Substitutions in a nanobody against a DUF2750 protein

An aspartate at the end of a helix was the most distinctive residue of this site, with several binder side chains gathered around its carboxylate. It belonged to the target, a DUF2750 domain-containing protein from Alphaproteobacteria, and the binder was a 119-residue nanobody. All structures and outcomes described here were computed, not measured.

Target sequence: MECADYLRMSISAINADAFVTEALEALKVWGIRDSAGFPTSTNASGEIAMPFWSSEARAKRVVETVNAYKNFEPVPIELTTFAEKWLPGMQKDGLLCGLNWSGERVTGYDLAPSDVLAKFMAYRP

Starting nanobody: QLQLVESGGGLVQPGGSLRLSCEASGFPFIIPLAYWYRQAPGKQRELVAFISRDGDTKYADSVKGRFTISRDNAKNTVYLQMNSLRPEDTAIYYCVTSVYDADDYDRYWGKGTPVTVSS

Predicted complex (target, then binder):
């Protein structure tokens, strides 16, 4: 894939792609929380997503720059716990996973937990 | 120790109203996600309504416009206001919460409260 082809990909798609590879290297994902727990966000279609990041730095950037999240702190979740507990539980709850949301508007790709699991399984030997 | 305690069910005529309550007892935190499910005799459980920690809601199509889920975080309690009740709303109604932290993601179910809509 040439550099020009990368320029056609959205930032959200690039961040979603990096989520899987970075999480596999780190063996963790990061959520953010405050005293009331982990946040969600609802899109215009009524879909509710919970965001996760594939590195502490990505999560820190969001809590440091996004006013809505300024009182939140990054929380590491072991990848096995994420895959075995969070993703199945979120699937039953009808929640989407937000993958590496970024920018001041905190935009990014949201995928069903089953699709996120499928991506992890596709990368594992 | 951790319990979801439903109340407010009963017998009501078609067109009537009921308000169900679900008190989260023994939880050391405000429950983050809450659901009402129902199960009619001979049928599978179905989702009725959902409310997130931030107050976002979803409803089954069959109850939209008639039912309203809400929460009172000071009491750690979730409500289902049921208006314009129909015989097909007859079911046992269950309060459900999902609870999660860095180590786990789990679901807790109440015992259910029966609702009968009949003339």

Numbering ran sequentially along each chain, without an antibody scheme. At the start, that aspartate, target D93, met binder Y35 from CDR1, the first binding loop, and S98, Y105 and R107 from CDR3. Binder Y100 lay on a hydrophobic patch, while CDR2 reached the target loop around P39. Each trial modified the best design so far, the incumbent, and its substitutions were carried forward only if the prediction improved.

Trial 1 made S98R/Y105H in CDR3. Both original residues had hydrogen-bonded to target D93, and the tyrosine had also rested against K85, W86, G89 and M90. This variant was predicted to bind far worse. The arginine formed a salt bridge with D93, but the histidine kept only K85 and W86, and binder D104 lost its salt bridge to target K85. The new charge pair apparently could not offset the disruption, though neither substitution could be blamed alone.

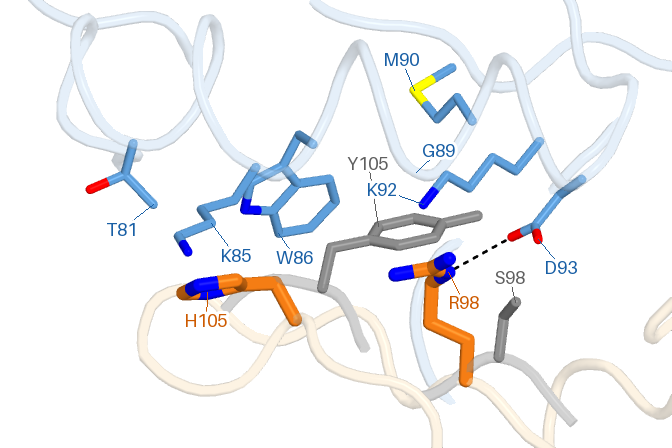
S98R/Y105H near target K85, W86, G89 and D93, with old side chains gray, new ones orange and target residues blue. Here and below, any dashes link polar atoms that lie close in one sampled model; the discussion ignores those that don't recur across predictions.

Trial 2 altered CDR2 by R53G/K58R. Binder R53 had paired with target D34 and touched A36, G37 and P39, while binder K58 had met target I48 and G94. The predicted grip stayed about as it was, so neither was kept. Glycine made no lasting contact, but R58 hydrogen-bonded to the backbone of target D93 and G94, and binder S52 and D56 bonded to target T40. Gains and losses may have cancelled.

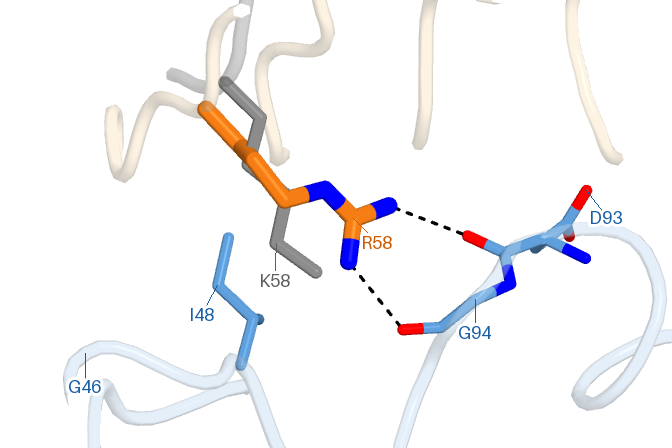
K58R beside target I48, D93 and G94.

Trial 3 replaced the arginine paired with target D34 and the serine bonded to target D93, giving R53Y/S98K. Predicted binding deteriorated sharply versus the incumbent. The complex could not be modelled reliably, so there were no contacts to explain the loss or assign it to either position.

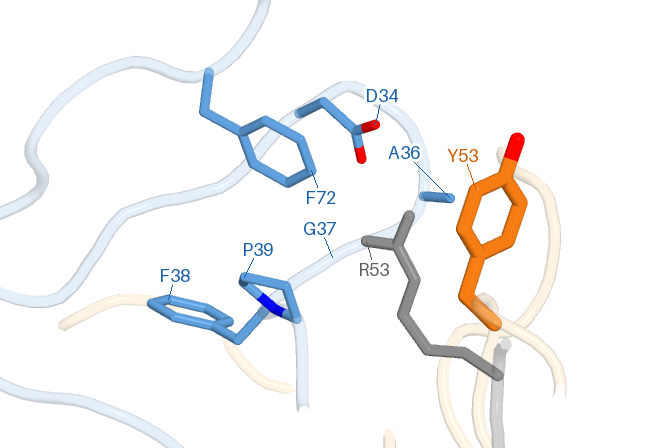
R53Y beside target D34, P39 and F72.

Trial 4 made D54N/D101G. In CDR2, D54 had hydrogen-bonded to the backbone of target T40; in CDR3, the backbone of D101 had bonded to target W86. The variant was expected to bind about the same and was set aside. Asparagine only grazed T40, while glycine preserved the W86 bond, which needed no side chain. Binder Y105 also lost its packing against target W86 and M90 without evident net cost.

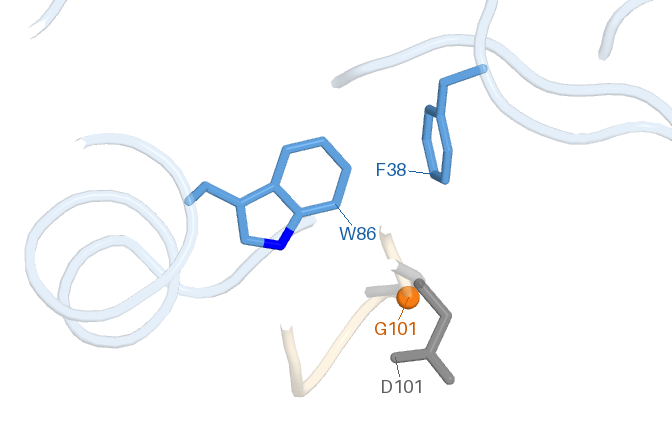
D101G beside target F38 and W86.

Trial 5 altered the binder by Y105D, replacing the ring that had spanned the target helix from K85 to D93. Its modelled grip was greatly loosened. Aspartate touched only K85, and binder Y100 lost target F38 while gaining G89 and M90. A short acid probably could not cover this surface, and it could not donate the tyrosine's hydrogen bond to D93.

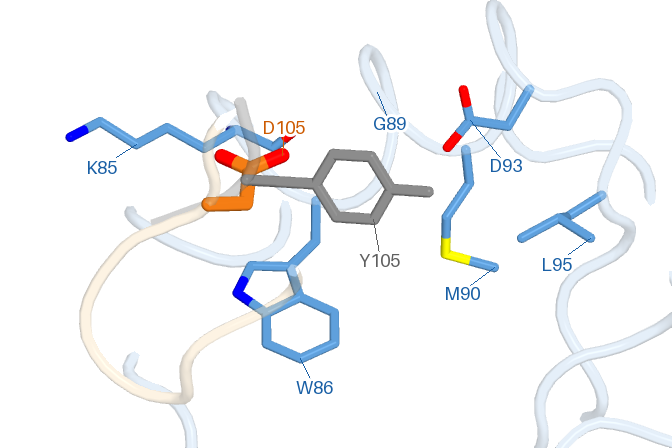
Y105D beside target K85, W86, G89, M90 and D93.

Trial 6, S98D, exchanged the hydroxyl bonded to target D93 for a carboxylate. Computed binding fell far below the incumbent's. The new aspartate sat close to D93, so a hydrogen bond had given way to two neighbouring negative charges. Repulsion likely contributed, and the added bulk may have too.

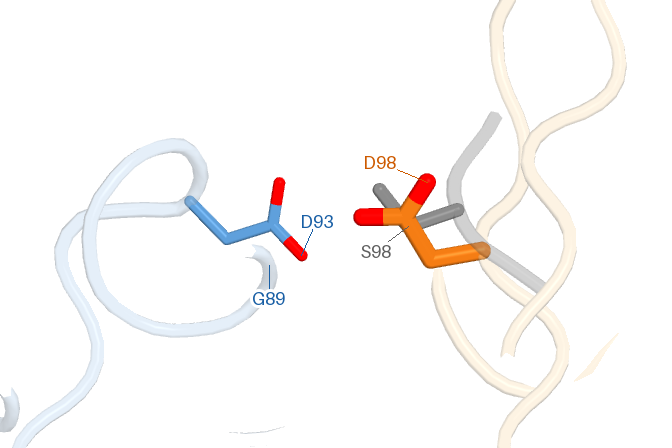
S98D beside target G89 and D93.

Trial 7 made L33I in CDR1, where leucine had only brushed target D93 and L95. This variant was predicted to bind better and became the incumbent. Isoleucine settled against D93, although binder K58 lost its bond to target G94. Branching nearer the backbone plausibly placed the same hydrophobic volume where it fitted more closely.

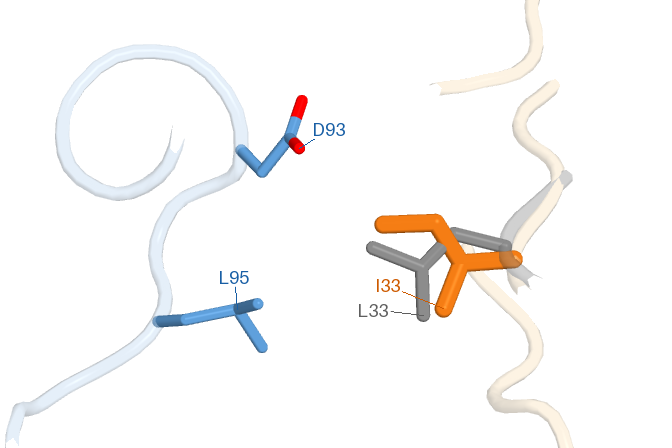
L33I beside target D93 and L95.

Trial 8 altered the binder by D54K/D104W, replacing one aspartate bonded to target T40 and another, in CDR3, paired with target K85. The predicted grip was much weakened. Both new residues merely skimmed the target, and binder R53 and Y100 lost some packing. Trading two short polar contacts for poorly seated bulk probably hurt, in unknown shares.

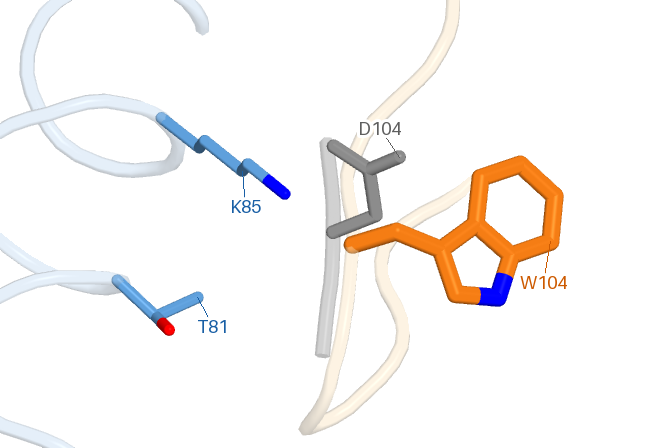
D104W beside target T81 and K85.

Trial 9, Y100T, shortened the CDR3 residue lying on target F38, M50 and W86. Predicted binding declined versus the incumbent. Threonine retained F38 and W86 but missed M50, and binder D54 lost its bond to target T40. The patch seemed to reward the reach and broad face of an aromatic ring.

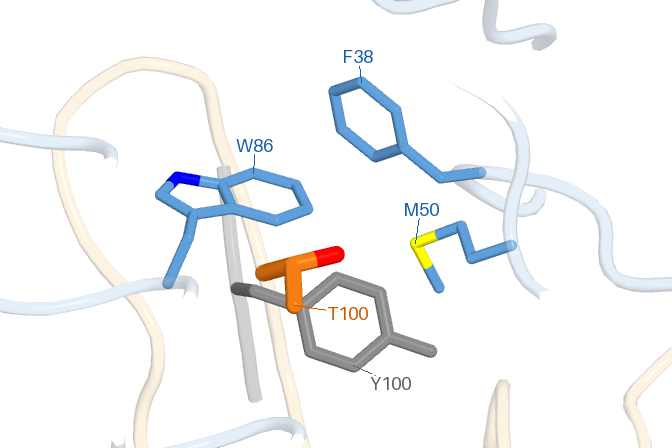
Y100T beside target F38, M50 and W86.

Trial 10 made R53G alone. In this incumbent, the arginine had paired with target D34 and lain against A36, G37, P39 and F72. The variant was expected to bind worse. Glycine held none of those contacts, and binder D56 switched its hydrogen bond from target T42 to T40. New contacts from binder S52 and D54 apparently could not replace the long, charged side chain.

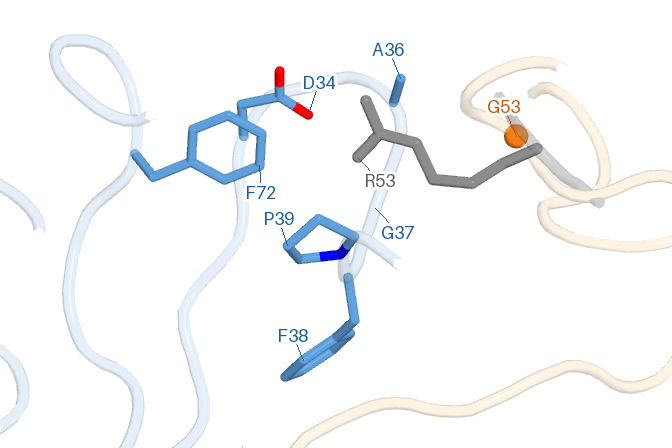
R53G beside target D34, A36, G37, P39 and F72.

Trial 11 altered the binder by Y105R, again replacing the ring that had covered target K85, W86, G89, M90 and D93. The computed grip loosened. Arginine formed a salt bridge with D93 and bonded to the G89 backbone, but gave up the other three residues, and binder Y100 slipped off target F38. Complementary charge seemed a poor exchange for the ring, which may also have helped position Y100.

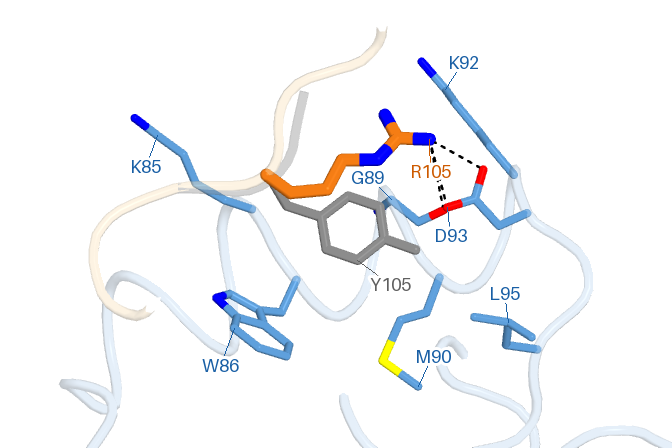
Y105R beside target K85, W86, G89 and D93.

Trial 12 made F50Y/D104N. The CDR2 phenylalanine had leaned on target I48, and the aspartate had paired with target K85. Predicted binding deteriorated relative to the incumbent. Tyrosine touched both I48 and L95, whereas asparagine hardly reached K85. The missing salt bridge was a plausible cause, consistent with trial 8, but neither trial isolated it.

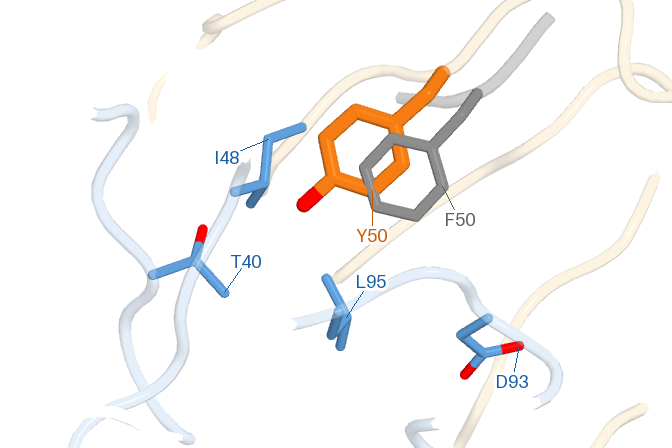
F50Y beside target I48 and L95.

Trial 13, Y35R/S98H, replaced two hydroxyl-bearing residues that had hydrogen-bonded to target D93. This variant was predicted to bind far worse. No dependable arrangement of the complex emerged, leaving the new contacts unknown. Crowding around D93 was one possible explanation.

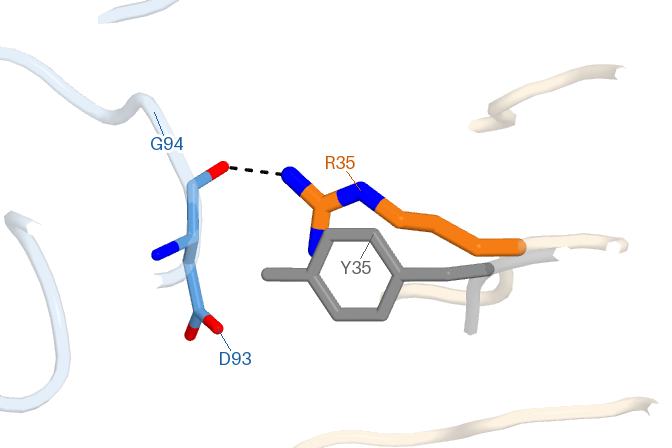
Y35R beside target D93 and G94.

Trial 14 altered the binder by K58R/V99I. The lysine had rested on target I48, while the CDR3 valine had made no consistent target contact. The predicted grip tightened, and both substitutions joined L33I in the incumbent. Arginine hydrogen-bonded to the backbone of target D93 and G94, and binder Y105 gained a bond to the backbone of target G89. I99 still lacked a stable contact. Arginine's multiple donors offered the simpler explanation, but an indirect effect of isoleucine remained possible.

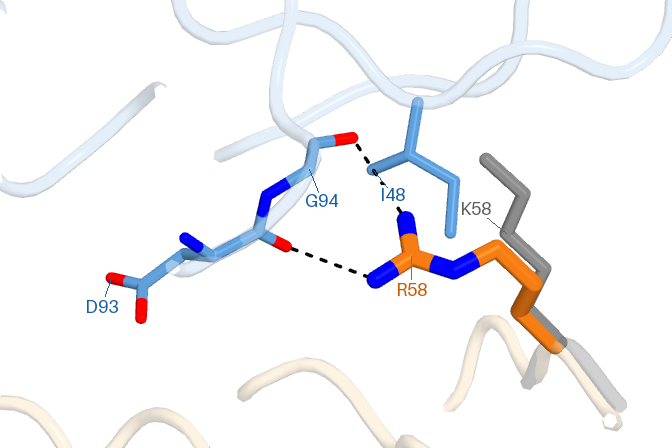
K58R beside target I48, D93 and G94.

Trial 15 applied R53G to this new incumbent, removing the side chain that had engaged target D34, A36, G37, P39 and F72. Modelled binding declined. Glycine again held nothing, and binder S52 again found target T40. Together with trial 10, this suggested that K58R had masked the cost of R53G in trial 2.

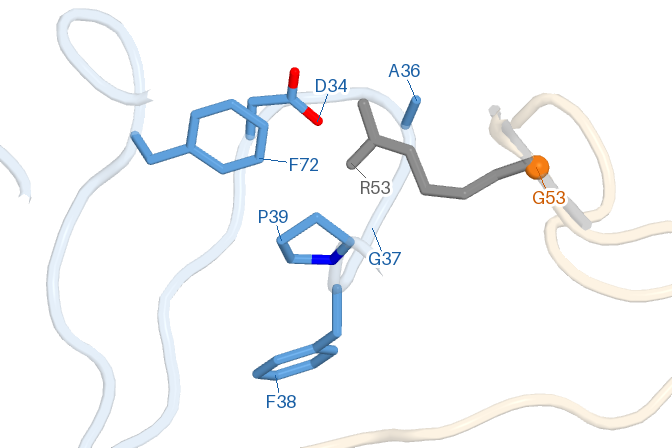
R53G beside target D34, G37, P39 and F72.

Trial 16 made D54H, replacing the aspartate bonded to the backbone of target T40. The variant was expected to bind far worse. Histidine lost that bond and lay against target P39, while binder R53 lost its own contact with P39. Since asparagine had given up the same bond without net harm in trial 4, albeit alongside another substitution, bulk that disturbed R53 seemed the likelier cause.

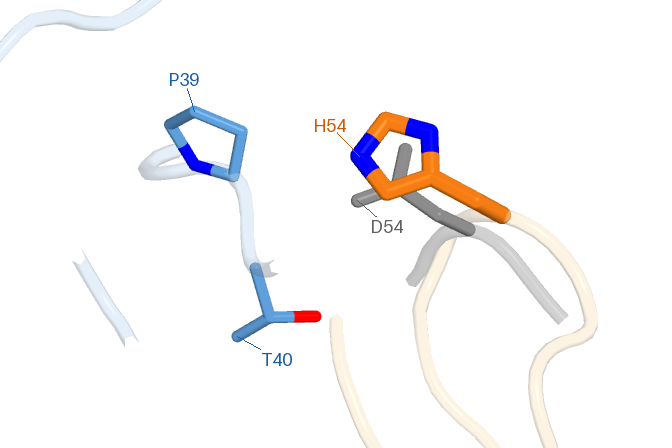
D54H beside target P39 and T40.

Trial 17 altered the binder by R53Q, putting a neutral amide where arginine had paired with target D34 and stretched across A36, G37, P39 and F72. The predicted grip slackened. Glutamine made only a hydrogen bond to the backbone of target F38. Polarity alone apparently could not stand in for arginine's charge and length.

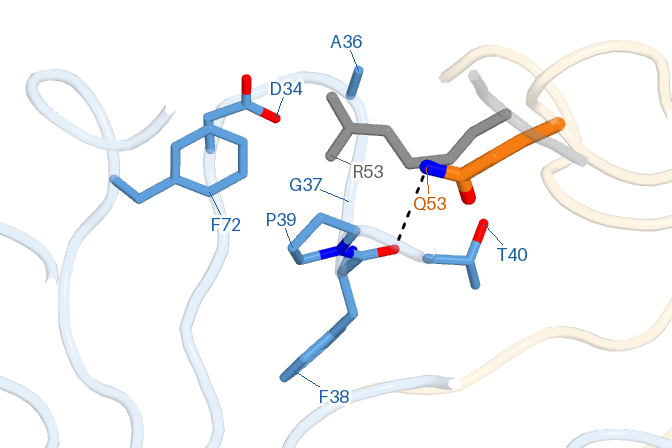
R53Q beside target D34, F38, P39 and F72.

Trial 18, S98N, replaced the serine bonded to target D93 with a somewhat larger, uncharged residue. Predicted binding deteriorated steeply versus the incumbent. The model could not place the binder with confidence, so contacts offered no explanation. Still, acidic, basic and neutral replacements had all fared badly here, some in pairs, suggesting too little room for anything larger than serine.

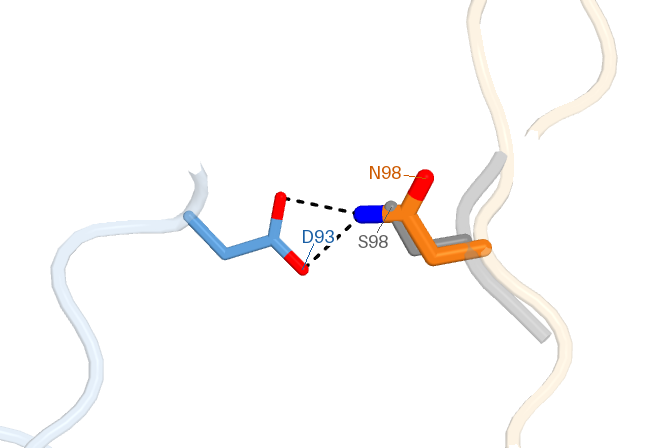
S98N beside target D93.

The best design overall was the one from trial 14, carrying L33I/K58R/V99I. It was predicted to bind far better than the starting nanobody, and its interface was modelled with confidence.

Final nanobody: QLQLVESGGGLVQPGGSLRLSCEASGFPFIIPIAYWYRQAPGKQRELVAFISRDGDTRYADSVKGRFTISRDNAKNTVYLQMNSLRPEDTAIYYCVTSIYDADDYDRYWGKGTPVTVSS

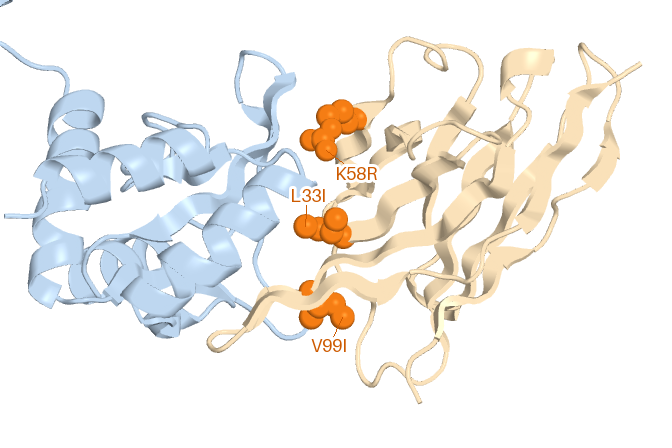
The whole final complex, with the target pale blue, the binder pale orange and the L33I/K58R/V99I side chains as orange spheres.

The predictions favored a binder that surrounded target D93 with hydrogen bonds from Y35, S98, Y100 and Y105 and a salt bridge from R107, with isoleucine at position 33 packed alongside. They favored aromatic rings at binder positions 100 and 105, the first on target F38, M50, W86 and M90 and the second along the helix at K85 and G89. In CDR2, they preferred arginine at 53 for target D34 and its loop, and a compact polar residue at 54. Arginine at binder 58, facing the target backbone, and aspartate at binder 104, facing target K85, also looked useful, though only paired substitutions supported them.

The predictions disfavored enlarging binder S98, adding bulk at 54, shortening R53 or removing either tyrosine ring at 100 and 105. Extra positive charge near target D93 never helped when it displaced an existing hydrogen-bond partner. The predicted gains came from conservative substitutions that left these central residues in place.